The target was MepB protein from Bacilli, and the binder was a nanobody.

Target sequence: MESLDYLKKNIGKFTTATLENLFIEEQNREYEGVTFSIGKQTFRSRKAKITPKKAGYFVVFWEKDVENNNQPYEAATAPDKLVITVFDQEKIGQFIFPKEILIKKRILSQGEIKGKMAMRVYPNWVEELNKTAAATQKWQREFFVDLTDRFDSKRLDALYFAKKN
Starting nanobody: QVQLVESGGGLVQAGGSLRLSCAASGSISGINSMGWYRQAPGKQREVVATSYSGGITIYADSVKGRFTISRDNDKNTVDLQMNNLKPEDTADYYCRATLRRGPFTQDEYWGQGTQVTVSS

Predicted starting complex, target first:
Amino acid sequence: MESLDYLKKNIGKFTTATLENLFIEEQNREYEGVTFSIGKQTFRSRKAKITPKKAGYFVVFWEKDVENNNQPYEAATAPDKLVITVFDQEKIGQFIFPKEILIKKRILSQGEIKGKMAMRVYPNWVEELNKTAAATQKWQREFFVDLTDRFDSKRLDALYFAKKN
Amino acid sequence: QVQLVESGGGLVQAGGSLRLSCAASGSISGINSMGWYRQAPGKQREVVATSYSGGITIYADSVKGRFTISRDNDKNTVDLQMNNLKPEDTADYYCRATLRRGPFTQDEYWGQGTQVTVSS
Repeated sequence: MESLDYLKKNIGKFTTATLENLFIEEQNREYEGVTFSIGKQTFRSRKAKITPKKAGYFVVFWEKDVENNNQPYEAATAPDKLVITVFDQEKIGQFIFPKEILIKKRILSQGEIKGKMAMRVYPNWVEELNKTAAATQKWQREFFVDLTDRFDSKRLDALYFAKKN
Repeated sequence: QVQLVESGGGLVQAGGSLRLSCAASGSISGINSMGWYRQAPGKQREVVATSYSGGITIYADSVKGRFTISRDNDKNTVDLQMNNLKPEDTADYYCRATLRRGPFTQDEYWGQGTQVTVSS
């Protein structure tokens, strides 16, 4: 798994905590679905797909319900963060979305509000976006790290482990 | 609740081969991973190789190309084929299994270990 290998190689550069409780998801395999913990924080991880005919990158994140149908993840049982890694030729970047923003943007289901099973992500290097995509890139930027040329350990530490109670 | 029984350790000359085996028994429902760790005298225990459900394997850099992990999910066994052994591979080798108990929680279990000694 390219995204997991990248994290394991680089985790020591921004934290002394270890990656533990690794589970490989059978579903969403094309997107390298895994869950894990680092310290007391819990994470779900994905590798985004390149979509040559559309701006940005595509990622899915869904689970099976008791009737074996696909459904969005629930806020109550979701991990603390969703990590999405993008590899596009020489470009490398990560989004680290805290649960709170996933709830606010209705990506996670909560109460009667149904979430989403997929989304598009727009790294800072994606340009010429329409109004809707540009608005999406704007809020996603707060949770994005461009890792192409410089490994920003301080920003990664902040995004992976910033606050919560 | 879970018992891990290792076998296959011993004394071998450098360049030789050994095959370690580990069998899990007991309350083994929900096995997430099975793998091998080692601890040389005076050193911290380190991962050697781990096999996850779904066929994903992860190796330590020091053993890639020399060691091969294989898992039998029906028998709940994990084997480590160790080829081209070096004196630096001398250690106690431990089987480890993890069992998923919740979305983000697991129990871990260890074998008692088997000694591998590689003489020059």

Every structure, contact and outcome below was computed, and no laboratory affinity measurement supports any of them.

Round 1 tested F104Y + Q106F on the starting nanobody. As a result of the pair, affinity was predicted to increase, and both edits were carried forward. Both positions lie in CDR3. Phe104 had packed on the target's Thr35, Thr42, Ala78 and Pro79; Tyr104 packed on Thr35 and Arg44 and hydrogen-bonded to Arg44. Gln106 had touched the target's Asn21 and Phe23, whereas Phe106 kept only Phe23. The pose shifted, and framework residues Tyr37 and Val47 gained contacts with target Glu20, Val47 also reaching Thr18. An aromatic side chain facing Phe23 probably suited that spot better than a polar one, but the two edits were not separated.

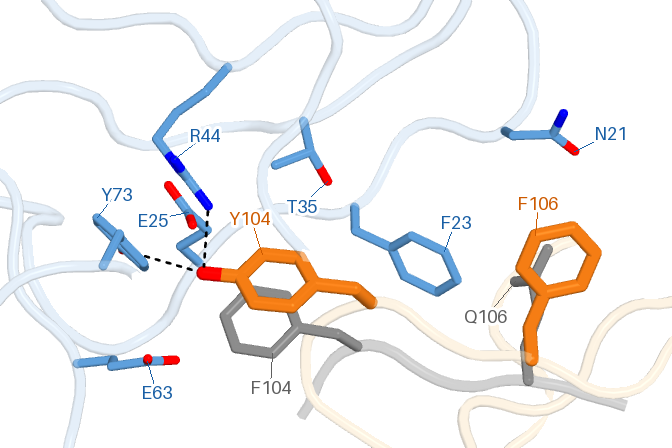
Close-up of F104Y + Q106F, with the old binder laid onto the new pose, old side chains gray, new ones orange and target residues, including Phe23, Thr35 and Arg44, blue. Each close-up shows one of several predicted models, with close polar atoms joined by dashes; the discussion ignores those that don't recur across predictions.

Round 2 tested I56F + T105L. With both edits applied, binding to the target was presumably reduced, so neither was kept. In CDR2, Ile56 had packed on the target's Leu22 and Ile24; Phe56 reached Leu4, Lys8 and Leu22 instead. In CDR3, residue 105 had no steady target contact before or after. Elsewhere, Tyr37 lost its hydrogen bond to Glu20, and Tyr52 lost one to the backbone of Leu22. The bulkier Phe56 may have cost more in these neighboring contacts than it gained.

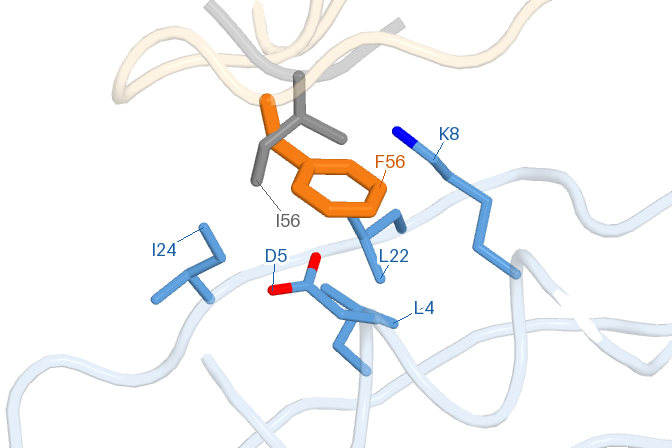
Close-up of I56F, with target residues Leu4, Lys8, Leu22 and Ile24 among those drawn.

Round 3 tested N32M alone. The predicted change in binding for N32M was a large decrease, and Asn32 stayed. In CDR1, the Asn32 side chain had hydrogen-bonded to the backbone of the target's Leu22. Met32 only grazed Leu22 and Phe23. Methionine is of similar reach but cannot replace the amide's hydrogen bonding, which probably explains the loss.

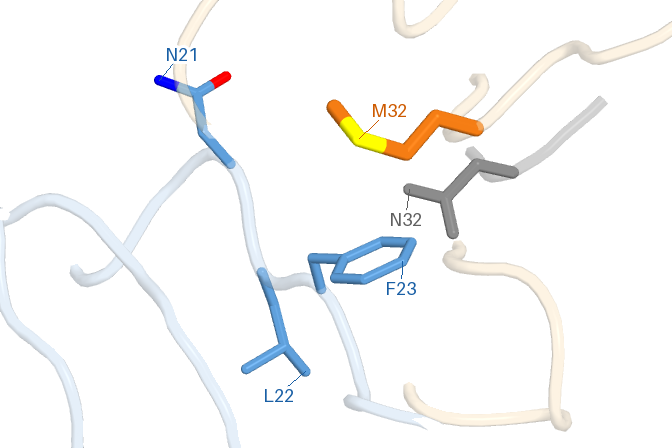
Close-up of N32M, with target residues Asn21, Leu22 and Phe23 drawn.

Round 4 tested N32I + Y52D. The binder with this pair was predicted to underperform the current lead by a wide margin, and it was dropped. In the lead, Asn32 bonded to the backbone of target Leu22, while the CDR2 residue Tyr52 hydrogen-bonded to the backbone of Asn21 and Leu22 and packed on both. The model of the variant was too uncertain for its new contacts to be read. Isoleucine cannot make the amide's hydrogen bond, and aspartate lacks tyrosine's aromatic surface, so both edits may have contributed.

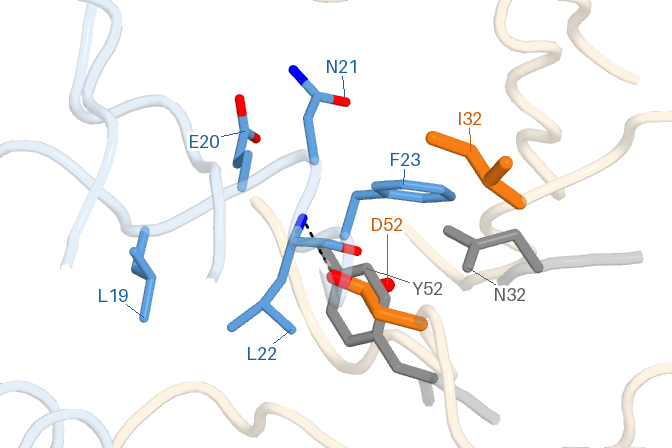
Close-up of N32I + Y52D, with target residues Leu19 to Phe23 drawn.

Round 5 tested I58A + Y104Q. The pair left the binder's predicted hold on the target looser, and the current lead stood. Ile58, in CDR2, had packed on the target's Lys8 and Leu19; Ala58 made no lasting contact. Gln104 gave up Tyr104's contacts with Thr35 and Arg44 for hydrogen bonds to Thr42 and to the backbone of Thr77 and Ala78. The pose shifted, and Tyr37 and Val47 lost their target contacts. New polar bonds apparently did not repay the lost hydrophobic and aromatic surface, though the edits' shares are unknown.

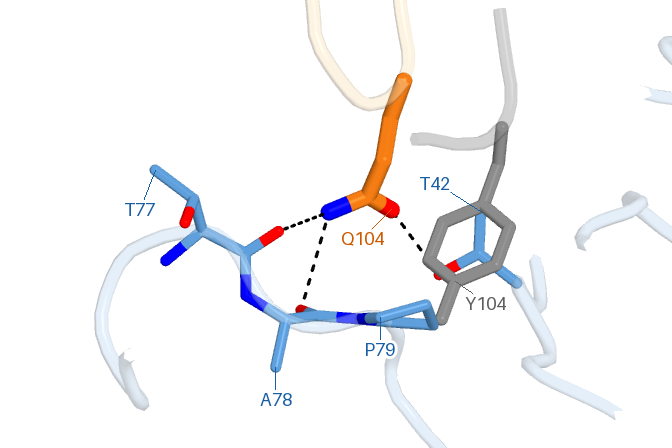
Close-up of Y104Q, with the old binder laid onto the new pose and target residues Thr42, Thr77, Ala78 and Pro79 drawn.

Round 6 tested Y52H alone. The predicted outcome was a loss of affinity, and Tyr52 was retained. His52 packed on the target's Glu20 and Leu22 but made neither of tyrosine's hydrogen bonds to the backbone of Asn21 and Leu22. Nearby, Arg96 exchanged its hydrogen bond with Asn21 for a salt bridge with Glu20, and Phe106 lost Phe23. The smaller histidine ring probably could not stand in for tyrosine, and the new salt bridge did not make up the difference.

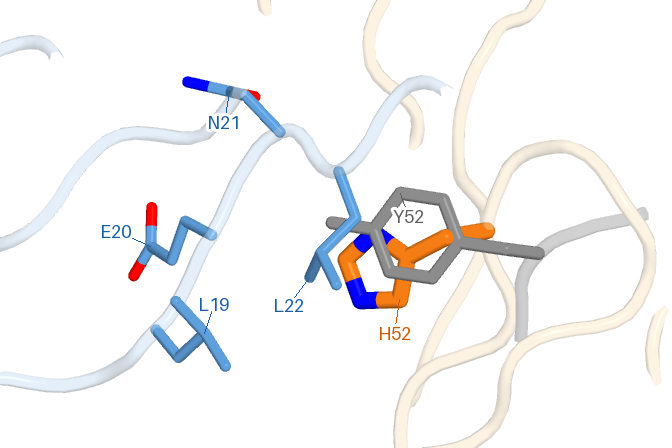
Close-up of Y52H, with target residues Leu19, Glu20, Asn21 and Leu22 drawn.

Round 7 tested L99K alone. As a result of L99K, affinity was predicted to increase, and Lys99 joined the lead. This CDR3 residue had no steady target contact as leucine and none as lysine. The edit exchanged a hydrophobic side chain for a positively charged one, but the contacts do not explain the gain.

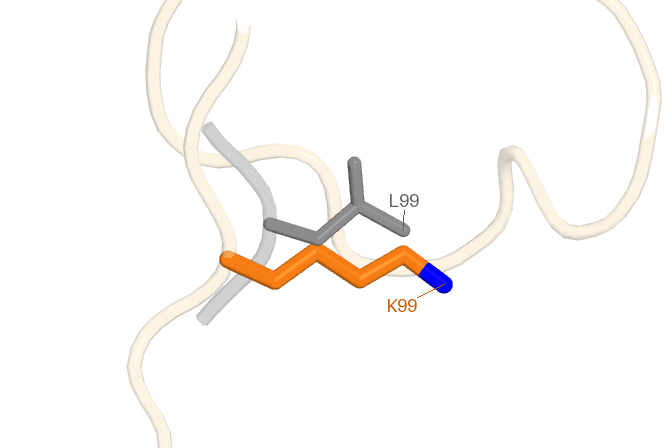
Close-up of L99K, where no target residue is close enough to be drawn.

Round 8 tested Y52F + R96H. With these edits applied, binding to the target was presumably much reduced, and both were rejected. Phe52 still packed on target Leu22 but lost the hydrogen bonds to the backbone of Asn21 and Leu22. In CDR3, Arg96 had hydrogen-bonded to Asn21; His96 made no steady contact. Tyr37 also lost its bond to Glu20. Phenylalanine keeps the ring but not the hydroxyl, so lost polar contacts are a likely cause, shared in unknown proportion between the two positions.

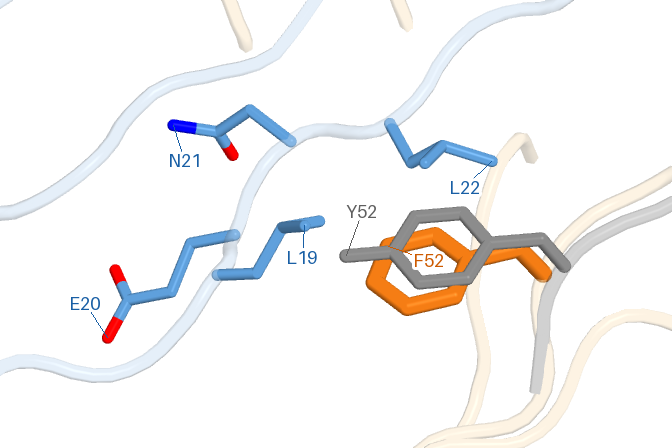
Close-up of Y52F, with target residues Leu19, Glu20, Asn21 and Leu22 drawn.

Round 9 tested R100V + Y104N. The predicted change in binding for the pair was essentially none, and the lead was left as it was. Both Arg100 and Val100, in CDR3, packed on the target's Phe23. Tyr104, by then resting on Ala78 and Pro79, gave way to Asn104, which kept Pro79 and hydrogen-bonded to the backbone of Thr77. The contacts gained and lost may simply have balanced.

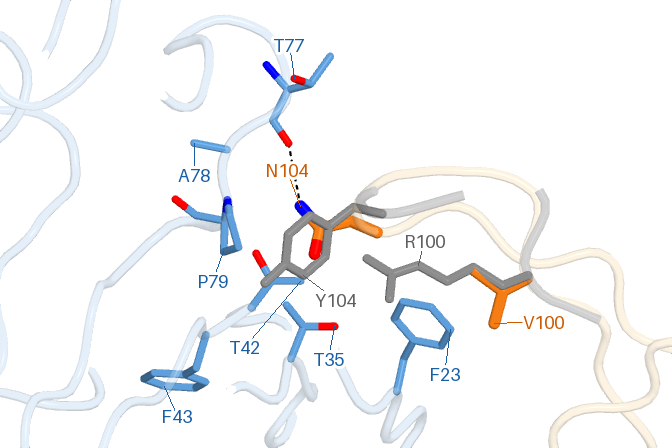
Close-up of R100V + Y104N, with target residues Phe23, Thr42, Thr77, Ala78 and Pro79 among those drawn.

Round 10 tested R100P + Y104F. The binder with this pair was predicted to outbind the current lead, and both edits were carried forward. Pro100 still packed on target Phe23. Phe104 covered Thr35, Thr42, Phe43 and Pro79, more of the surface than Tyr104 had. Neighboring Pro103 now packed on Phe23 and Thr35, and its backbone hydrogen-bonded to Thr35. The broader nonpolar contact probably helped, but the pair does not show which edit mattered more.

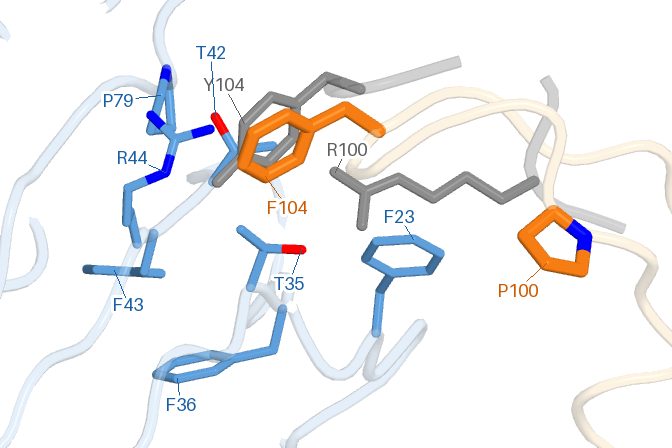
Close-up of R100P + Y104F, with target residues Phe23, Thr35, Thr42, Phe43 and Pro79 among those drawn.

Round 11 tested R96T alone. The edit left the binder's predicted hold on the target far looser, and Arg96 stayed. Arg96 had hydrogen-bonded to the target's Asn21; Thr96 made no steady contact, and Pro103 stopped packing on Phe23 and Thr35. Threonine is probably too short to replace arginine here.

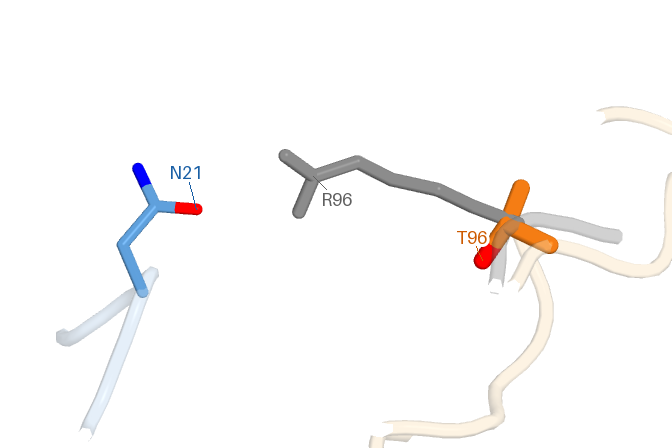
Close-up of R96T, with target residue Asn21 drawn.

Round 12 tested P100D alone. The predicted outcome was no real change in affinity, and Pro100 remained. Asp100 still packed on the target's Phe23, although Asn32 lost its bond to the backbone of Leu22 and Pro103 its bond to Thr35. The retained Phe23 contact may partly account for the tolerance, but the other losses would have suggested a weaker binder.

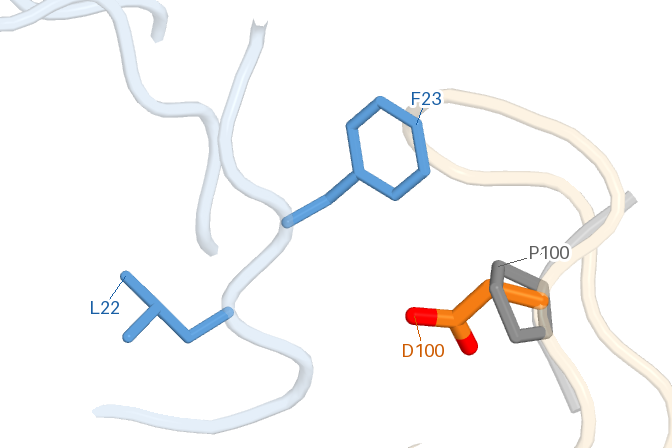
Close-up of P100D, with target residues Leu22 and Phe23 drawn.

Round 13 tested I56L + I58Y. As a result of this pair, affinity was predicted to decrease sharply, and the lead kept both isoleucines. Ile56 had packed on the target's Leu4 and Leu22, and Ile58 on Lys8 and Leu19. The variant's placement was not predicted reliably, so its contacts cannot explain the loss. Tyrosine's greater bulk at position 58 is one possible cause.

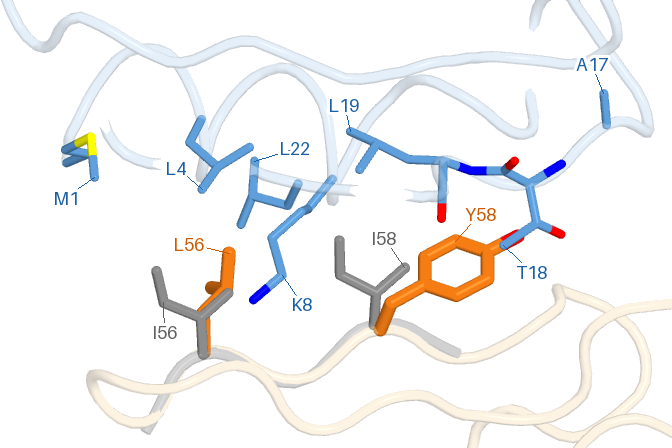
Close-up of I56L + I58Y, with the variant laid onto the earlier design's pose and target residues Leu4, Lys8, Leu19 and Leu22 among those drawn.

Round 14 tested Y52L + G102E. With both applied, binding to the target was presumably much reduced, and neither was kept. Tyr52 had bonded to the backbone of the target's Asn21 and Leu22 and packed on both, while Gly102, in CDR3, only brushed Phe23. No dependable contacts could be read for the variant. Leucine cannot form tyrosine's side-chain hydrogen bonds, a likely part of the loss; the share due to Glu102 is unknown.

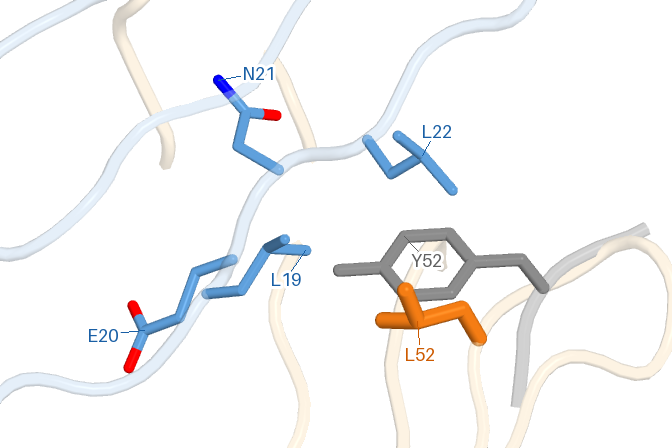
Close-up of Y52L, with target residues Leu19, Glu20, Asn21 and Leu22 drawn.

Round 15 tested P100S alone. The predicted change in binding for P100S was negligible, and the lead stood. Ser100 kept the contact with target Phe23, while Pro103 lost its backbone bond to Thr35 and Phe106 its packing on Phe23. As with Asp100, contact at position 100 survived a change of chemistry, which suggests that the side chain there is not critical.

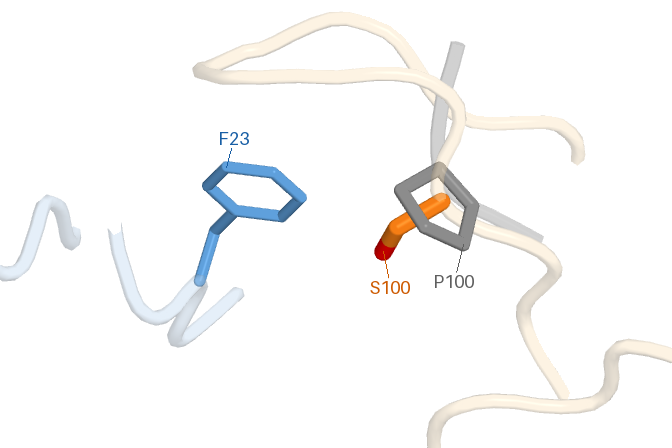
Close-up of P100S, with target residue Phe23 drawn.

Round 16 tested G55D + T57E. The binder with this CDR2 pair was predicted to match the current lead, and it was not adopted. Residue 55 had no steady target contact before or after. Residue 57 hydrogen-bonded to the target's Lys8 through its own backbone in both versions, so the change of side chain probably mattered little.

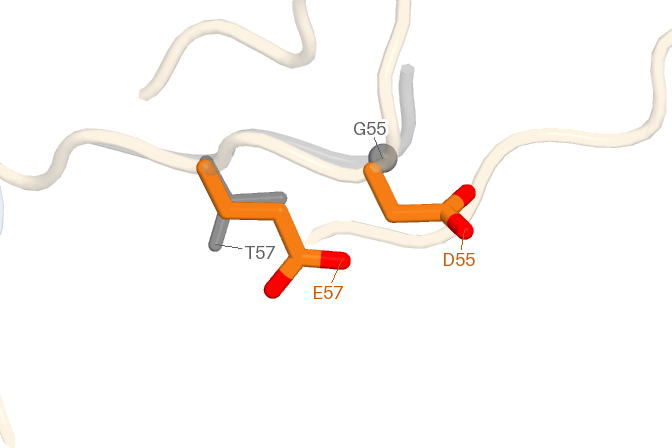
Close-up of G55D + T57E, where no target residue is close enough to be drawn.

The best design overall was the lead set in round 10, predicted to bind far better than the starting nanobody. It differs from the start by L99K, R100P and Q106F; position 104 went to tyrosine and back to phenylalanine.

Final nanobody: QVQLVESGGGLVQAGGSLRLSCAASGSISGINSMGWYRQAPGKQREVVATSYSGGITIYADSVKGRFTISRDNDKNTVDLQMNNLKPEDTADYYCRATKPRGPFTFDEYWGQGTQVTVSS

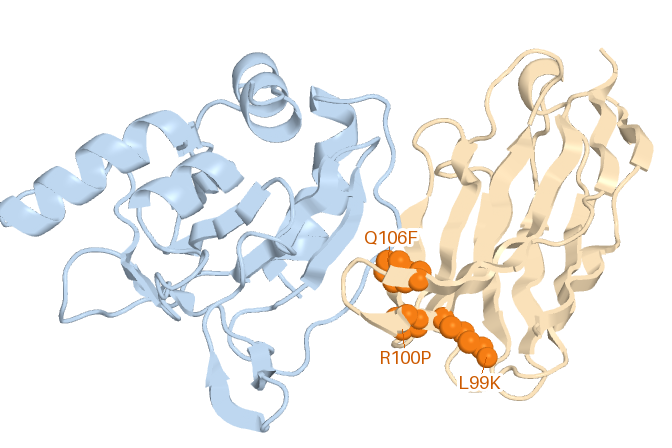
The whole final complex, with the target pale blue, the binder pale orange and the side chains that differ from the start shown as orange spheres.

For this target, the predictions favor a binder that combines specific polar contacts around Asn21 and Leu22 with nonpolar surface on either side. Position 32 calls for asparagine, since methionine alone was costly. Position 52 calls for tyrosine, with both its ring and its hydroxyl: histidine alone weakened predicted binding, and phenylalanine, leucine and aspartate fared badly in pairs. Position 96 calls for arginine, which threonine could not replace.

Isoleucine is the safest choice at positions 56 and 58, although every alternative there was tested alongside another edit. Position 104 seems to favor an aromatic residue, phenylalanine in the best design; glutamine appeared in a weaker pair, but asparagine in a neutral one. Phenylalanine at 106 came in with a favorable pair, so its own contribution is likely but unproven. Position 100 is permissive, and lysine at 99 was favorable for reasons the contacts do not show. What to avoid, above all, is removing the hydrogen-bonding side chains at 32, 52 and 96, or assuming that a new polar contact elsewhere will compensate.